Designing a minibinder against a ketosteroid isomerase-like protein

The site on this ketosteroid isomerase-like protein from Pseudonocardiaceae poses a mixed chemical problem. Its strands display nonpolar side chains among charged ones, and a binder must cover the former without stranding the latter away from water or a partner. All structures and binding effects described here come from a prediction model, and none from the laboratory.

Target sequence: MERIGHVGLRTDIRDENTRPLSTFELVQSLLARLGAQDAEGLTRLFAPQVEWRATDPTSSRWRCGVRTRREIESFFLATFSALGLEGLTVRRLLVDGEDAVVLGTARWRTVATTAVHEADFVLSVSVHRGVVDEYWLMQETVDPPSGSEPVRMR

Starting binder, 92 residues: MRVSDEELEELLREAARQFRKYLKRRGIEVESLKSKPKVFRDPEELIILIEYEVTLPDGTIQYWAVAVEVRRDDDDLELYILMIALYRERRR

The binder meets the site with a helix and four strands. Each candidate is made from and compared with the parent, the best design so far. Substitutions are always in the binder.

Candidate 1 combines R26V, D42Y and A65V, and is strongly disfavored by the calculation. No reliable complex emerges. In the parent, R26 has no steady contact, D42 lies against target L94, and A65 sits against target W136 and M138. Larger side chains may crowd the latter two positions, but the cause cannot be assigned.

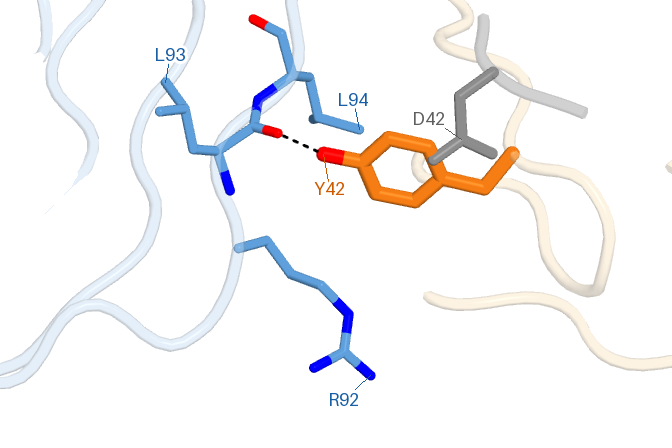
D42Y near target R92, L93 and L94, with the old side chain gray, the new one orange and target residues blue. Dashes in these pictures mark polar contacts in a single prediction; the text counts only contacts that most of the models share.

Candidate 2, L77N with E78L, gives a large predicted loss, again without a trustworthy pose. In the parent's fourth strand, L77 hydrogen-bonds backbone to backbone with target M153, and E78 forms a salt bridge with target R152. Leucine cannot keep that bridge, and asparagine, a poor strand former, may unsettle the backbone pairing.

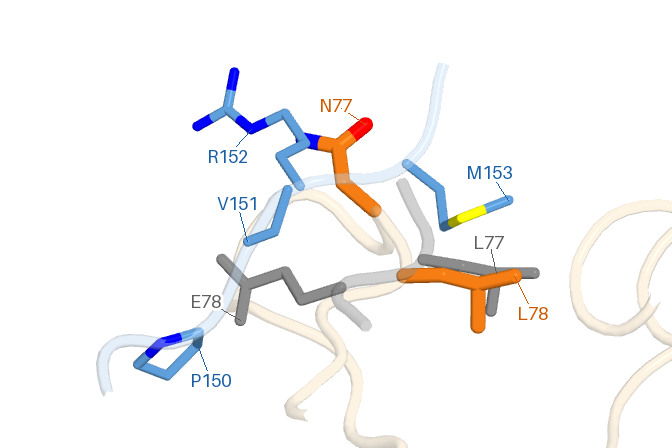
L77N and E78L beside target P150, V151, R152 and M153.

Candidate 3 carries E51A and Y87F, and predicted affinity is essentially unchanged. In the second strand, A51 gives up the salt bridge to target R53 but still touches target W136. F87 trades target T55 for R53, W62 and M138, keeping W136. Either the bridge is worth little or the new packing offsets it.

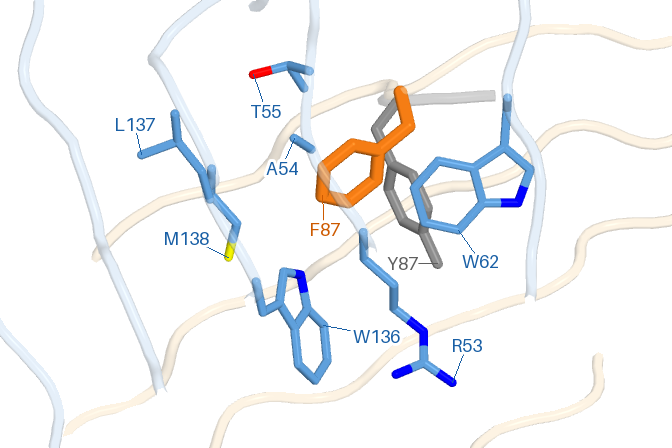
Y87F among target R53, T55, W62, W136 and M138.

Candidate 4 introduces F40L, R41E and E78Y, which the calculation treats as about neutral. In the first strand, L40 keeps the phenylalanine's contacts with target D99, A100 and V101 and adds L94 and D96. E41 preserves a backbone hydrogen bond to target D96 despite the charge reversal. Y78 loses the salt bridge but lies along target P150 and R152, suggesting that packing can stand in for charge there.

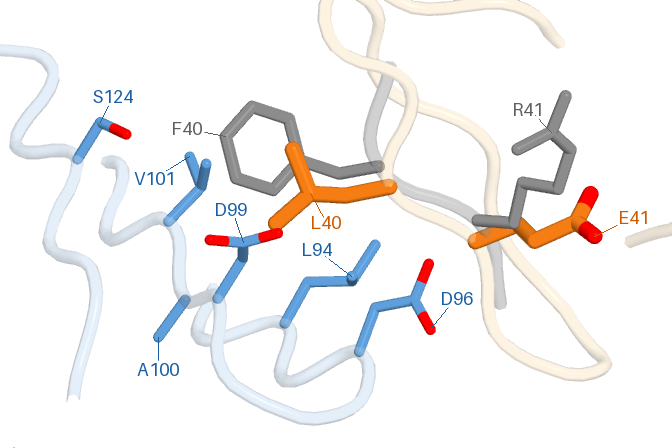
F40L and R41E near target L94, D96, D99 and V101.

Candidate 5, with L8F, E10S and E51A, makes no appreciable difference to predicted affinity. On the helix, position 8 has no steady contact and position 10 only grazes target M153, before and after. A51 now just brushes target W136, and losing the bridge to target R53 again carries no evident cost.

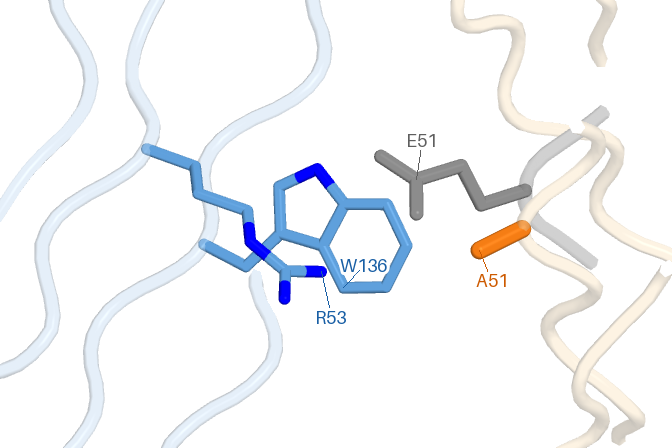
E51A beside target R53 and W136.

Candidate 6 pairs D42T with L79Y and is expected to reduce affinity. T42 still touches target L94. Y79 keeps its backbone hydrogen bond to target V151 and adds side-chain contact with V151 and M153, but binder Q18 loses V151 and binder D76 no longer rests against target R152. The ring may gain its contacts at its neighbors' expense.

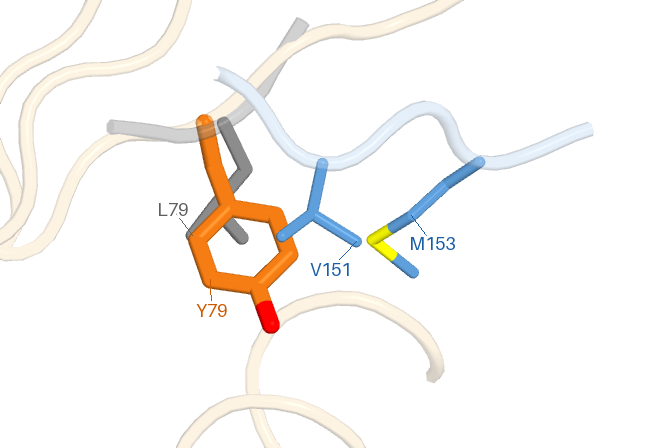
L79Y against target V151 and M153.

Candidate 7, R2E with M83E, brings a predicted loss. Position 2 makes no steady contact in either form. M83, in the fourth strand, spans target D120, F121, V122 and M138, whereas E83 retains only V122. A carboxylate is costly to bury and would be repelled by target D120, making M83E the likelier cause.

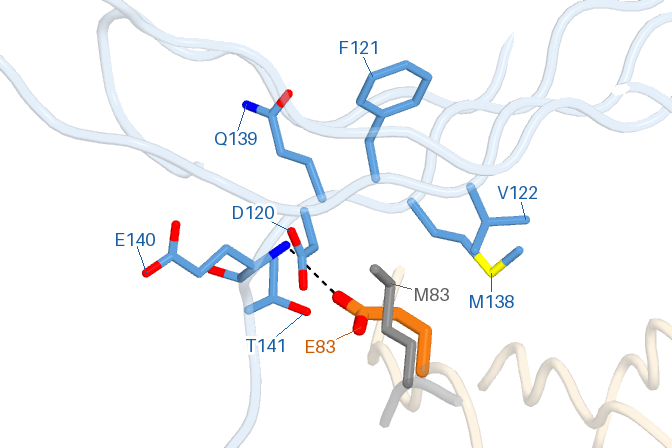
M83E near target D120, F121, V122 and M138.

Candidate 8 contains K38V and E45M, and is expected to reduce affinity sharply. K38, in the first strand, forms a salt bridge with target D99 and a hydrogen bond with target S126; the short, nonpolar valine holds no steady contact. M45 touches target R92 but loses the glutamate's salt bridge to it and its contact with target L94. Either lost charge pair could matter.

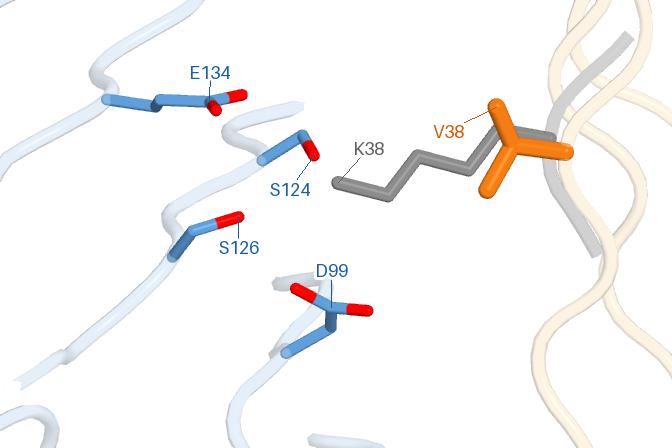
K38V near target D99, S124, S126 and E134.

With I47E and M83F, candidate 9 is heavily disfavored by the calculation, and the pose shifts. I47, in the second strand, covers target L94 and V101; E47 leaves V101 and pairs with target R92. F83 keeps target D120, F121 and V122 but loses M138. The new salt bridge apparently cannot repay the disturbed nonpolar packing.

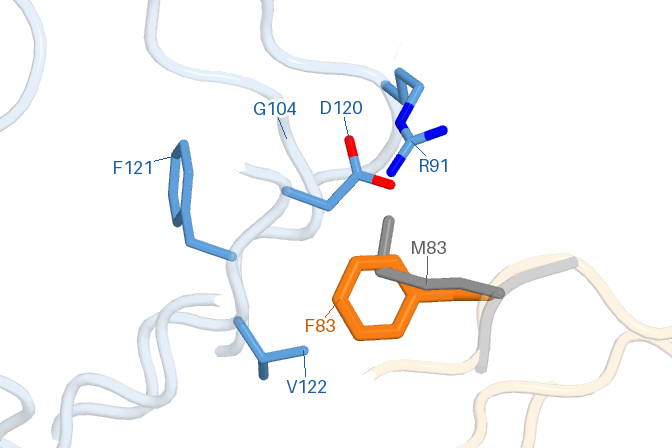
M83F near target D120, F121 and V122, with the old binder laid onto the new pose.

Candidate 10 joins F40I to E51A and is expected to enhance affinity. I40 leaves target D99 and A100 and settles on L94 and V101, a good chemical match for a branched, strand-favoring side chain. A51 touches target W136, and binder K38 gains a hydrogen bond to target S124. Since E51A appeared in two neutral candidates, F40I is the likelier contributor, though it is never tested alone. Both pass into the new parent.

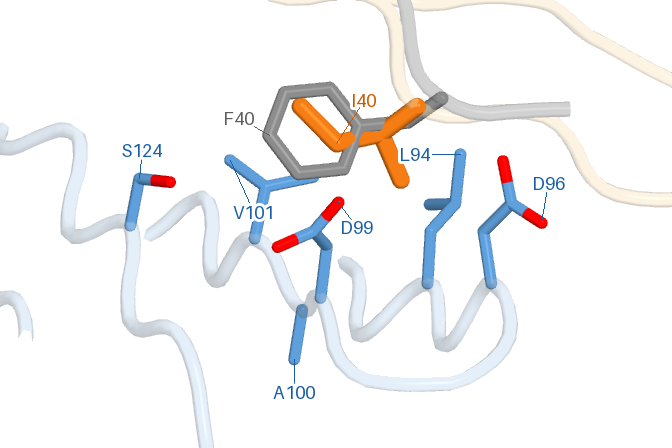
F40I among target L94, D99, A100, V101 and S124.

Candidate 11, E14D with I40M, shows a steep predicted loss. On the helix, E14 lies against target V151 and M153, while the shorter aspartate has no steady contact. M40 moves off target L94 toward D96, D99 and A100, keeping V101, and binder K38 loses a salt bridge to target E134. Phenylalanine occupied a similar spot in the starting design, so the shortening at 14 may account for part of the loss.

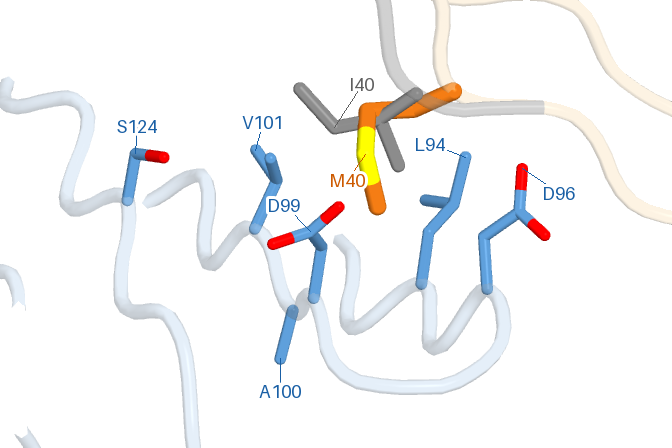
I40M near target L94, D96, D99 and V101.

Candidate 12 makes E78L and Y80W, and the calculation favors it. L78 exchanges the salt bridge for packing along target P150 and R152. W80 stays on target P150, plausibly offering the proline a broader aromatic face, and binder L79 gains target M153. The credit cannot be divided, but leucine is evidently acceptable at 78, which casts suspicion on L77N in candidate 2. This becomes the parent.

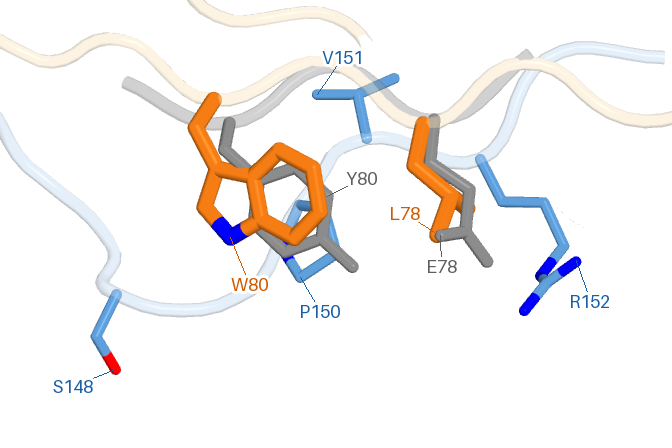
E78L and Y80W around target S148, P150, V151 and R152.

Candidate 13 applies I40F and A51E, restoring the starting residues, and the result is a predicted loss. F40 leaves target L94 for D99 and A100, E51 only skims target R53 and W136, and binder K38 loses its bond to target S124. This mirrors candidate 10 and supports the isoleucine and alanine as a pair.

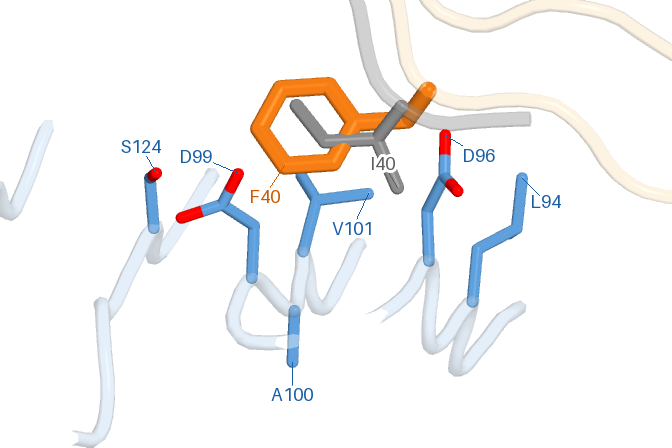
I40F near target L94, D99, A100, V101 and S124.

Candidate 14 changes the fourth strand with A85Q, L86F and R90Y, for a predicted gain. A85 scarcely reaches target T55, whereas Q85 lies against target M138 and hydrogen-bonds to the backbone of target Q139. Binder K38 also gains target W136 and the backbone of V125. Positions 86 and 90 have no steady contact before or after, so glutamine offers the most direct explanation, although indirect effects remain possible. All three are carried forward.

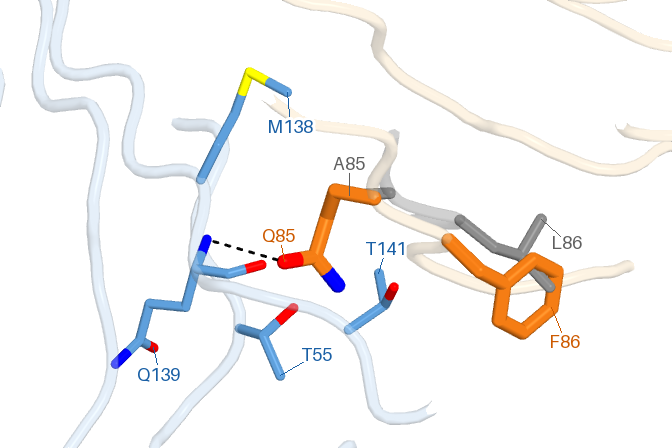
A85Q and L86F near target T55, M138, Q139 and T141.

Candidate 15, Q85H with R88L, leaves predicted affinity about level, and the parent stands. H85 keeps target M138 and the Q139 backbone bond while adding a hydrogen bond to target T55. L88 rests on target W62, which the arginine only grazed. The contacts do not explain why these additions bring no gain.

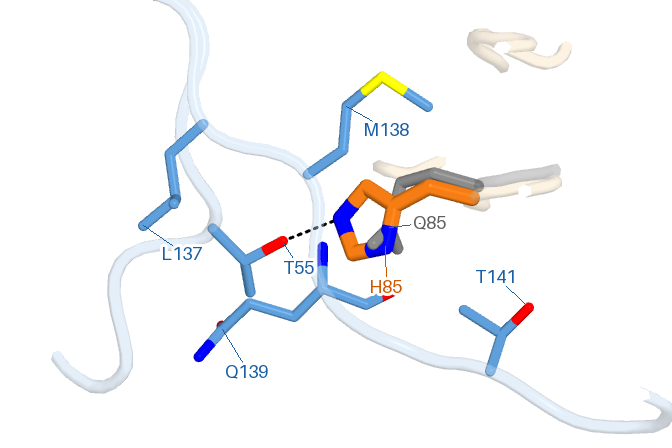
Q85H among target T55, M138, Q139 and T141.

The best design is candidate 14, carrying F40I, E51A, E78L, Y80W, A85Q, L86F and R90Y. The calculation favors it strongly over the start and is confident in its interface.

Final sequence: MRVSDEELEELLREAARQFRKYLKRRGIEVESLKSKPKVIRDPEELIILIAYEVTLPDGTIQYWAVAVEVRRDDDDLLLWILMIQFYREYRR

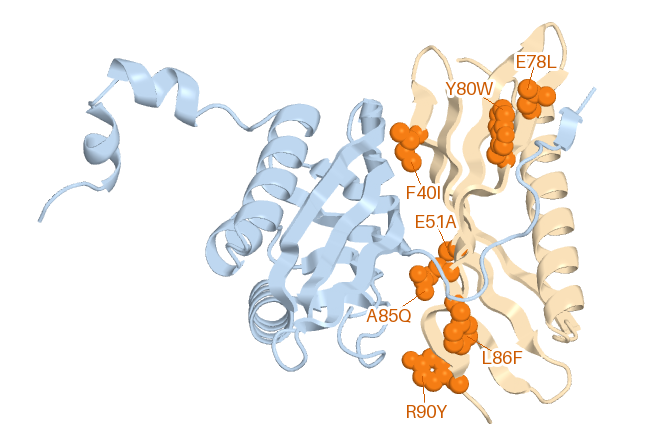
The final complex, with the target pale blue, the binder pale orange and side chains that differ from the start as orange spheres.

For this target, the predictions favor a nonpolar center: isoleucines at binder 40 and 47 over target L94 and V101, flexible methionine at 83 reaching target V122 and M138, and alanines at 51 and 65 against target W136. They favor keeping the backbone pairing of L77 and L79 with target M153 and V151, with leucine at 78 and tryptophan at 80 around target P150. Polar positions call for reach and a matching partner: K38 for target D99 and E134, E45 for target R92, and glutamine or histidine at 85 for the backbone of target Q139. The salt bridges from 51 and 78 appear dispensable.

Judging from combined substitutions, the predictions disfavor carboxylates at 47 or 83, aromatic rings at 42, 79 or 83, asparagine at 77, a shorter side chain at 14, and removal of the charges at 38 and 45.